# Substitutions in a minibinder against a DUF4240 domain-containing protein from Pseudonocardiaceae

Target sequence: MPVESLDWLRADPERWAHVDYVRGVDDDGVPGDVNRSTRELVLGMLARDHLPDDAELVRYLLRQEIAAHEASWGYGDSLGAAALLLVDCGAVEDVWLVWQAKNANVDTFIGIDRELLFGAGVAETLEFVRASDHRDRDELLEYVNDGVPTEEDIRALLGWLREYHRF

Starting binder sequence: MIVSLKELLEEPEFRELRYLYKKKPVDPNIRVRIKEDDDRLRAEFDGDQIVIEGDKNYFSDPFRALAKLIARAVLYYAQLKELRR

Co-folded model of the target and the binder:
């Protein structure tokens, strides 16, 4: 059953399997990711009309994009859109999922801007990461040691990304 | 213009490159030719077998676009050199 609407997905998490990364040929005939076009459609709908309760759906979509990018090269607009949606949800704990997205392949590492790690606030994110027992804690702190963005840097980048992704 | 990796590692905007270089160093004397054409940025390596292109409009500003293009190009070049070992 194709995805009918956001409300159809919101109603039942078992329906989220329709957006799973699955190897094969997608709806556009592109090999490698059967549901790529479906995820793009859903991410586009969320960009225009996401709700606070959509955070778990956004996390699910981002995990699917991460899996797709771990299996490939490149940095697709859908991964960026999913990461930005999750940053808009504002939970500081999601810094780790954004970090995972950034590390999915070499192109995503370069493509996902460091400002996205700080979407919940610079001080808030650093405090959370420093207190964390996450296995990547020290590596993330080492990465940002070359310069922490200002709040203005973050606002400017997020503004540009929202326009780019048609939020 | 033509720049070396060594010169790029000194630029403030090349943070990703510095971080990745620290993790997996490559020859810092690699030279990169940078070209700009319409809405495109292009990085060509000395010896010209690897060309990486990017859309300038994909990035928030031209210098960030250049920094990302160069970092991507250097990493791709390094991966190819490892495979040929």
């Amino acid at each position: 059953m194709p995805v009918e609407s956001l409300d159809w997905l919101r109603a039942d998490p078992e329906r989220w399997a329709h957006v799973d990364y699955v190897r094969g040929v997608d709806d556009d005939g592109v090999p490698g990711d059967v549901n790529r076009s479906t995820r793009e459609l859903v991410l586009g709908m969320l960009a225009r009309d996401h709700l606070p309760d959509d955070a778990e759906l956004v996390r699910y979509l981002l995990r699917q994009e991460i899996a797709a990018h771990e299996a490939s090269w490149g940095y697709g607009d859908s991964l960026g859109a999913a990461a930005l949606l999750l940053v808009d949800c504002g939970a500081v704990e999601d810094v780790w999922l954004v970090w995972q997205a950034k590390n999915a392949n070499v192109d995503t590492f370069i493509g996902i801007d460091r400002e996205l790690l700080f979407g919940a606030g610079v001080a808030e994110t650093l405090e959370f990461v420093r207190a964390s027992d996450h296995r990547d804690r020290d590596e993330l702190l080492e990465y940002v040691n070359d310069g922490v963005p200002t709040e203005e840097d973050i606002r400017a980048l997020l503004g540009w990304l929202r326009e780019y992704h048609r939020f | 213009m033509i720049v070396s990796l060594k010169e790029l590692l000194e630029e403030p905007e090349f943070r990703e490159l510095r971080y990745l270089y620290k993790k997996k160093p490559v020859d810092p004397n690699i030279r990169v030719r940078i070209k700009e054409d319409d809405d495109r940025l292009r990085a060509e390596f000395d010896g010209d077998q690897i060309v990486i292109e990017g859309d300038k409009n994909y990035f928030s500003d031209p210098f960030r676009a250049l920094a990302k293009l160069i970092a991507r190009a250097v990493l791709y070049y390094a991966q190819l050199k490892e495979l040929r070992r």

All structures and changes in binding described here were computed, not measured.

## R64M

In the starting binder, which was the initial working design, loop residue R64 formed salt bridges with target D113 and E115. R64M was predicted to weaken the interaction and was not kept. No reliable binding mode emerged, probably because neutral methionine cannot pair with these acidic residues.

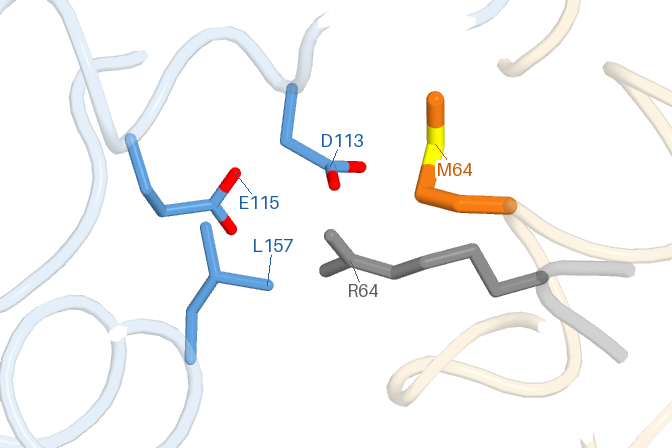
R64M near target D113, E115 and L157, with the old side chain gray, the new one orange and target residues blue. The close-ups each come from a single predicted structure, whose polar contacts are dashed; the text follows the consensus of the predictions, so the two can differ.

## L20D

Binder L20, in helix 2, rested against target F109. Under L20D, predicted affinity fell sharply, and the substitution was dropped. The binder could not be placed with confidence; a carboxylate is likely a poor partner for this nonpolar surface.

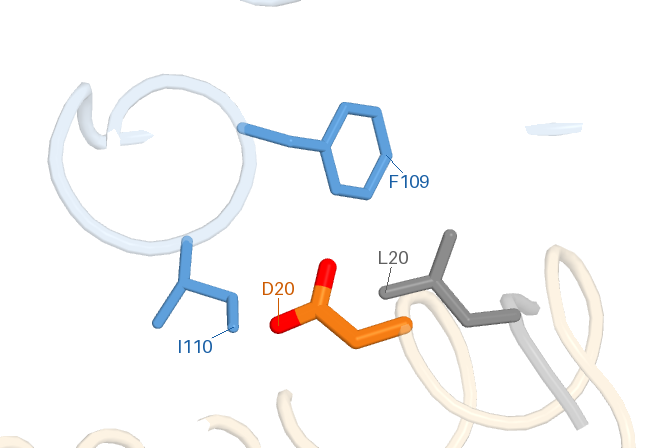
L20D, overlaid on the earlier pose, beside target F109 and I110.

## R18A+K22Q+K68E

In helix 2, binder R18 and K22 paired with target D146 and E142, respectively. K68, in helix 3, touched target I110, hydrogen-bonded to the G111 backbone and paired with D113. Predicted binding went down, and the design was set aside. Its pose was uncertain. Removing positive charges that faced acids, and reversing one, plausibly cost attraction, although the individual effects were not separated.

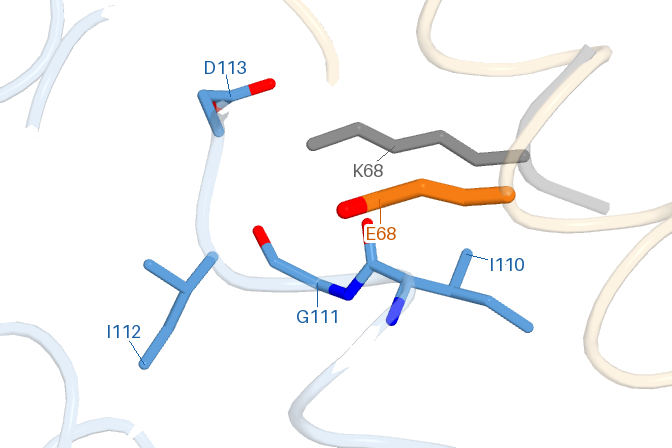
K68E, overlaid on the earlier pose, near target I110, G111 and D113.

## Y19E+F59K+R72M

Binder Y19 (helix 2) lay against target F109, E139 and Y143, hydrogen-bonding to E139. Loop residue F59 grazed target W160, and R72 (helix 3) paired with target D107 and touched I110. Binding was expected to decrease greatly relative to the working design, which was retained. No dependable complex was obtained. Replacing the Y19 ring with an acid near target E139 was a plausible, though not isolated, cause.

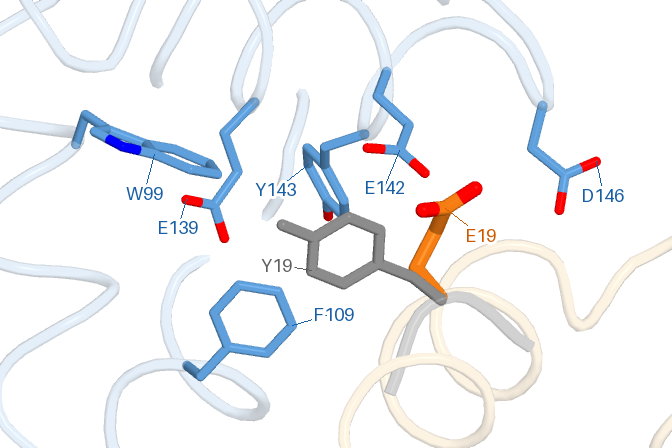
Y19E, overlaid on the earlier pose, among target F109, E139, E142 and Y143.

## R15Y+S60M+K68M

Binder R15 (helix 2) touched target D146 and the like-charged R114, while loop residue S60 touched target W160. K68 contacted target I110, G111 and D113. The variant was predicted to bind about as tightly as the working design and was not adopted. Y15, M60 and M68 still met target R114, W160 and I110, respectively. Relief of repulsion at position 15 may have offset the polar contacts lost at 68.

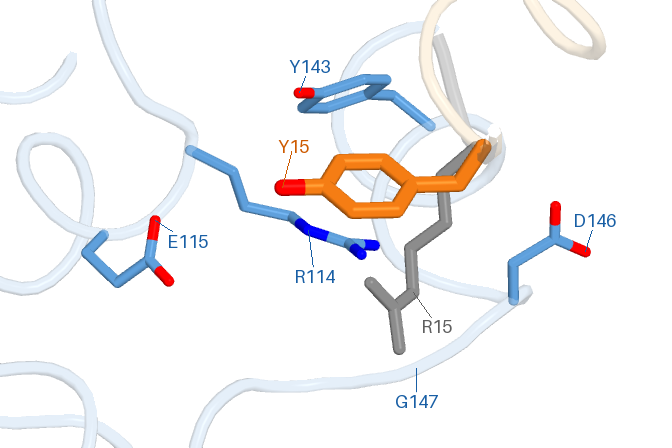
R15Y near target R114, Y143 and D146.

## L20I

This substitution changed the branching of binder L20, the helix 2 residue against target F109. With L20I, the binder was predicted to bind about as strongly, and leucine stayed. Isoleucine only brushed target F109 and I110, and some packing elsewhere was lost. Given the aspartate result, nonpolar character seemed to matter more here than exact shape.

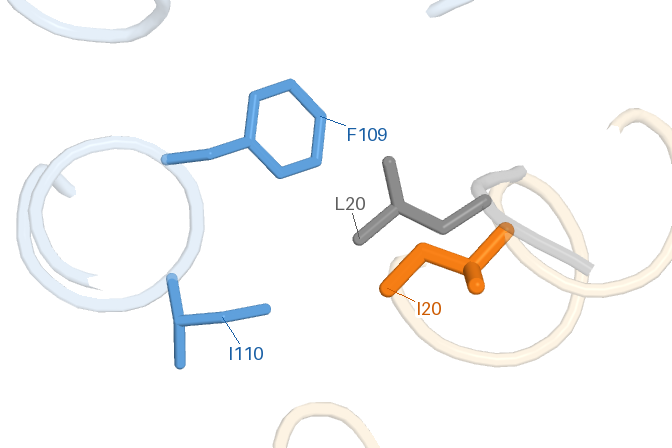
L20I beside target F109 and I110.

## S60G

Binder S60 lay in the loop against target W160. S60G left the predicted interaction essentially unchanged and was not carried forward. Glycine made only marginal contact with W160, suggesting that the serine side chain contributed little.

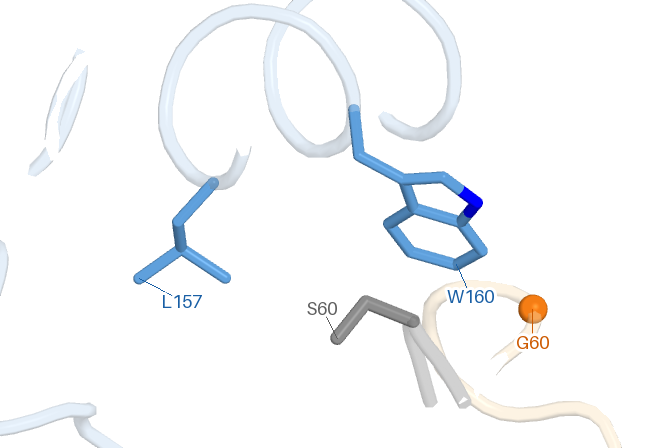
S60G near target L157 and W160.

## R18H+Y76F

Binder R18 formed a salt bridge with target D146, and Y76, in helix 3, leaned on target W73. Under these substitutions, computed affinity moved downward, and neither was kept. The binding mode was unresolved. Shorter, mostly neutral histidine would replace the salt bridge poorly, but loss of the tyrosine hydroxyl could also have contributed.

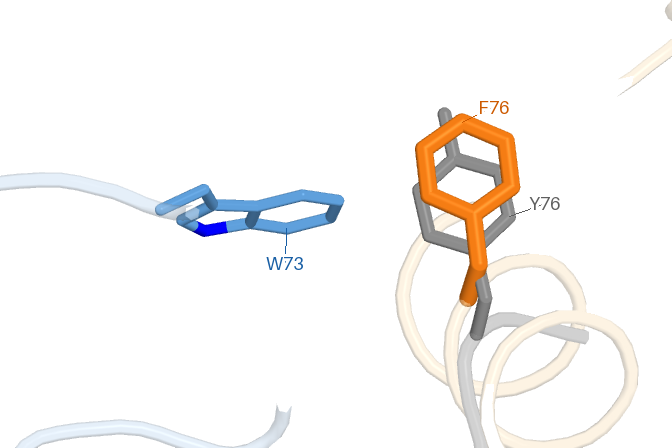
Y76F beside target W73.

## E16L+F59M+K68M

Binder E16, in helix 2, paired with target K102, touched F109 and Y143, and hydrogen-bonded to Y143. F59 skimmed target W160, and K68 engaged target I110, G111 and D113. Predicted binding dropped steeply, and the design was discarded. No credible pose was found. Because K68M had been tolerated in another combination and F59 made little contact, loss of the polar contacts of E16 was the likeliest explanation.

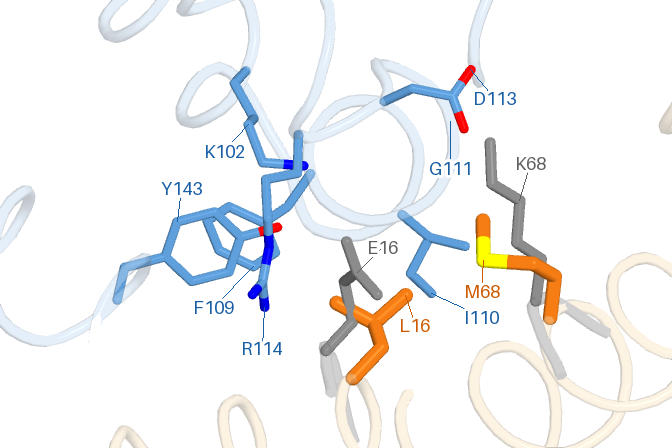
E16L and K68M with target K102, F109, I110, D113 and Y143.

## D61F

Binder loop residue D61 had no persistent contact with the target. With D61F, binding was expected to increase, and the variant became the working design. F61 and neighboring P62 packed against target W160, and binder R15 gained a salt bridge with target D146, although some packing on target I110 and Y164 was lost. The phenyl ring probably helped by covering the nonpolar face of the tryptophan.

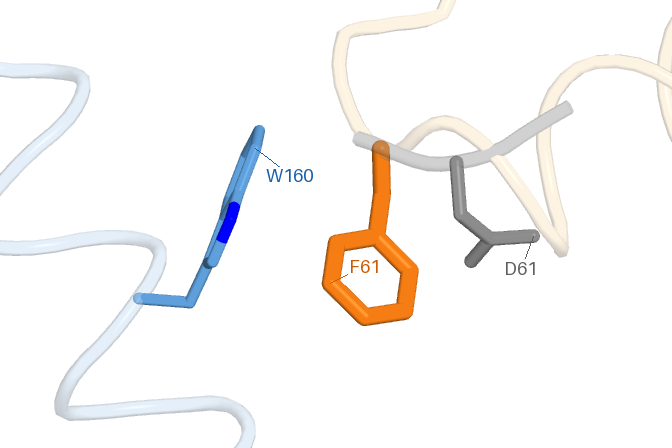
D61F beside target W160, with the old binder overlaid on the new pose.

## R15V+Y19G

Binder R15 now lay against target R114 and paired with D146, while Y19 contacted target F109, Y143 and E139. The variant was predicted to bind far more loosely and was rejected. V15 touched target R114 and Y143 without the salt bridge, and G19 scarcely reached F109. Binder E16 also lost its bonds to target K102 and Y143. Removing the ring may have unsettled this whole patch, though V15 could have contributed.

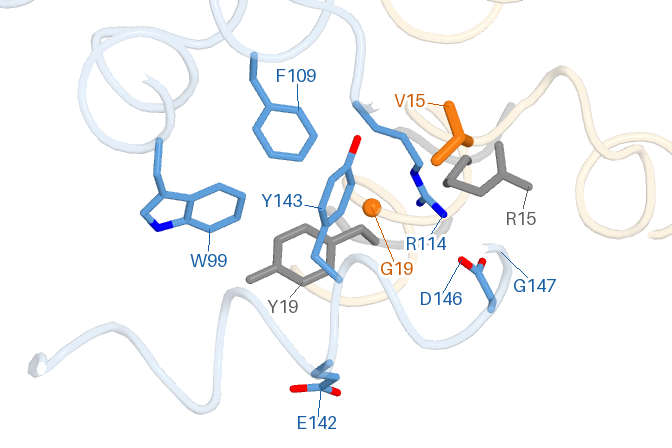
R15V and Y19G near target F109, R114, Y143 and D146.

## A71M+R72M+L75M

Along binder helix 3, A71 barely reached target I110, R72 paired with target D107, and L75 touched target V106 and I110. The edited binder was predicted to bind more strongly, and all three substitutions were carried forward. M71 packed on target I110, M72 on D107 and I110, and M75 on V106; binder L20 also reached I110. Together, the flexible methionines apparently covered this nonpolar patch well enough to outweigh the lost salt bridge.

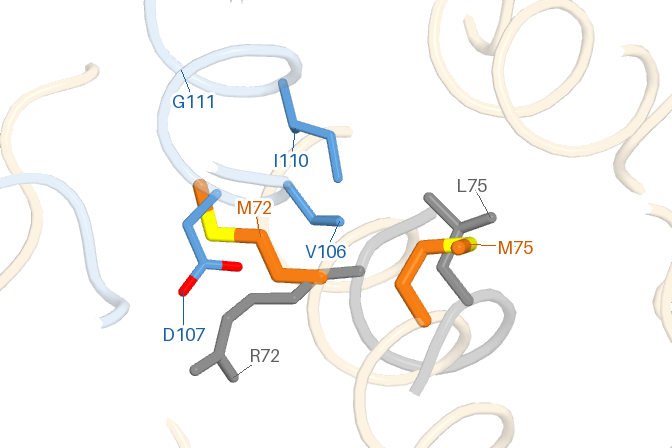
R72M and L75M against target V106, D107 and I110.

## F63Q

Binder F63, in the loop, packed against target L157. F63Q strengthened the predicted interaction and joined the working design. Glutamine lay against target W160 instead. This exchange of contacts did not clearly explain the gain.

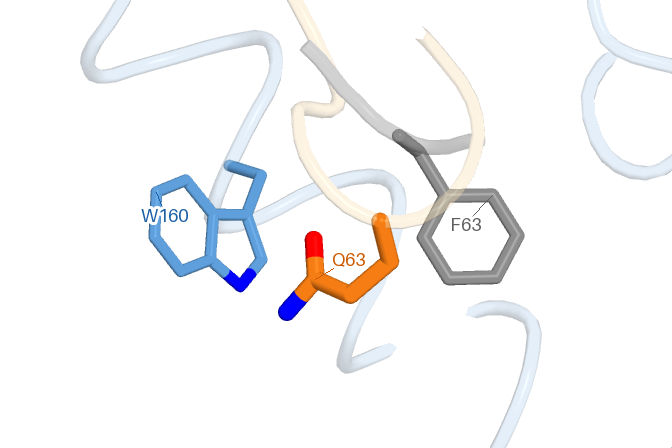
F63Q beside target W160, with the old binder overlaid on the new pose.

## Y19F

Binder Y19 touched target F109, E139 and Y143 and hydrogen-bonded to E139. Under Y19F, predicted affinity hardly moved, so tyrosine was retained. Phenylalanine preserved the packing and also reached target E142. The ring thus appeared more important than the hydroxyl, consistent with the designs containing glutamate or glycine here.

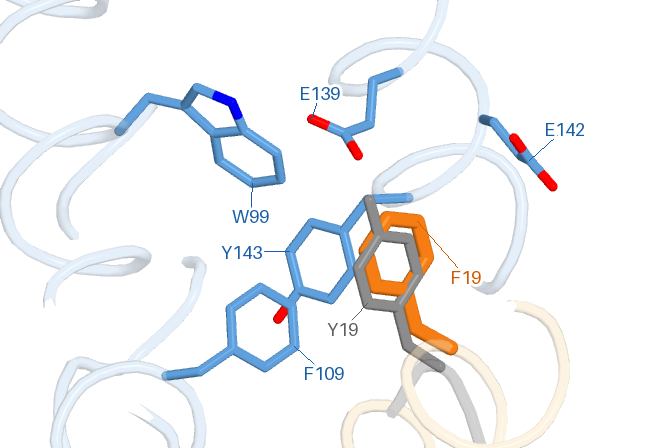
Y19F among target W99, F109, E139, E142 and Y143.

## R18E+M75S+L83Y

Binder R18 paired with target D146 and M75 touched target V106, whereas L83, in helix 3, had no stable target contact. Predicted binding went down markedly, and the set was abandoned. E18 and Y83 made no lasting contact, and S75 only skimmed target V106 and I110. Charge reversal and reduced nonpolar coverage could each account for the decline.

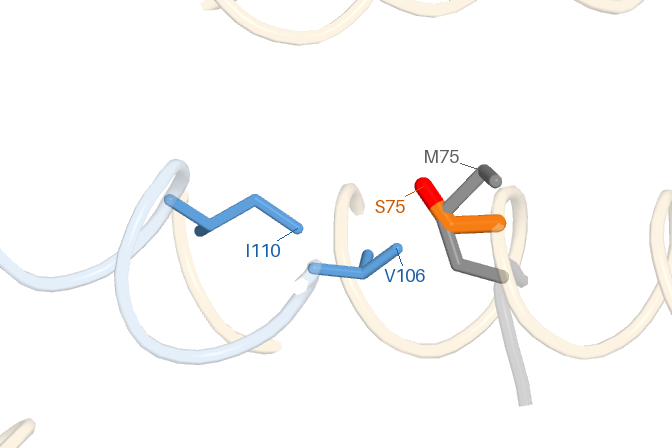
M75S near target V106 and I110.

## F45V+Q79L

Binder F45, in strand 3, made no steady target contact, and Q79, in helix 3, touched target W73. Binding was expected to rise relative to the working design, and both substitutions were adopted. V45 likewise made no steady contact, while L79 packed on W73. Binder Y76 gained a hydrogen bond to target D107, and R15 lost its salt bridge. Leucine plausibly suited the tryptophan better, but an indirect effect of F45V could not be excluded.

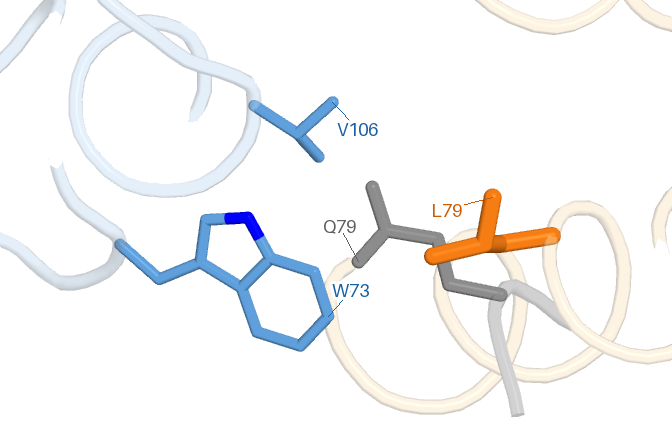
Q79L near target W73 and V106.

## F61L+R64K

In the binder loop, F61 packed against target L157 and W160, and R64 paired with target D113 and E115. The variant was predicted to bind much more loosely and was not kept. K64 preserved the salt bridges, but L61 lost steady contact and binder Q63 left target W160. This pointed to loss of the aromatic ring as the likelier cause, without proving lysine harmless.

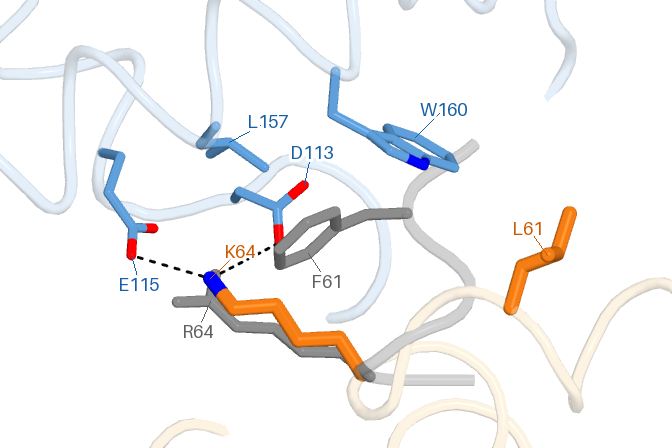
R64K and F61L with target D113, E115, L157 and W160.

## R64L+M71Y

Binder R64 bridged target D113 and E115, and M71 rested on target I110. With these substitutions, the binder was predicted to bind far less strongly, and the working design stood. No trustworthy pose resulted. As with R64M, the missing charge probably mattered, and the bulkier tyrosine may have added crowding.

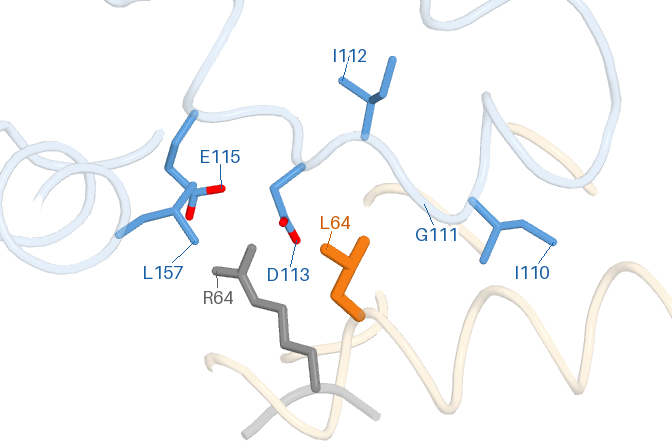
R64L, overlaid on the earlier pose, near target D113 and E115.

## Final design and target preferences

The best design carried F45V+D61F+F63Q+A71M+R72M+L75M+Q79L. It had a confidently modelled interface and was predicted to bind far better than the starting binder.

Final binder sequence: MIVSLKELLEEPEFRELRYLYKKKPVDPNIRVRIKEDDDRLRAEVDGDQIVIEGDKNYFSFPQRALAKLIMMAVMYYALLKELRR

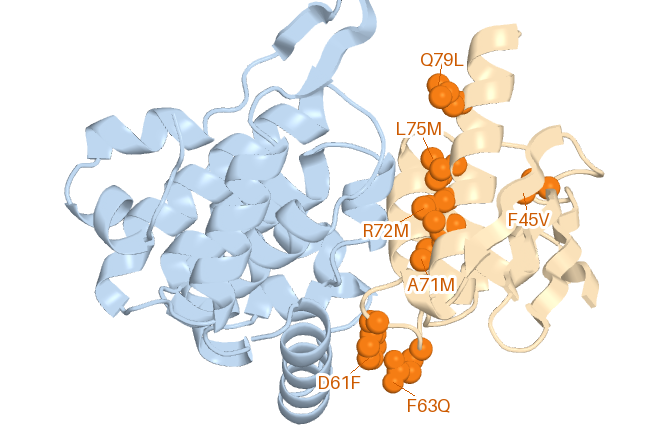
The final complex, with the target pale blue, the binder pale orange and side chains that differ from the start shown as orange spheres.

The predictions favored nonpolar coverage of the target's hydrophobic patches. Target F109 and Y143 suited an aromatic ring at binder position 19, with an aliphatic residue at 20 against F109. Target W160 and L157 suited phenylalanine at binder 61, with glutamine preferred to phenylalanine at 63. Methionines at binder 71, 72 and 75 covered target V106 and I110, and leucine at 79 met target W73, although these were tested only in combinations.

Around these patches, the predictions favored complementary charges, most clearly binder R64 against target D113 and E115. Grouped substitutions also supported keeping binder E16 against target K102 and R18 against target D146, while binder position 60 appeared permissive. The changes to avoid were an acid at binder 20, a neutral residue at 64 and, on less direct evidence, acids facing the target's acidic residues, a small polar residue at 75 or removal of the rings at 19 and 61.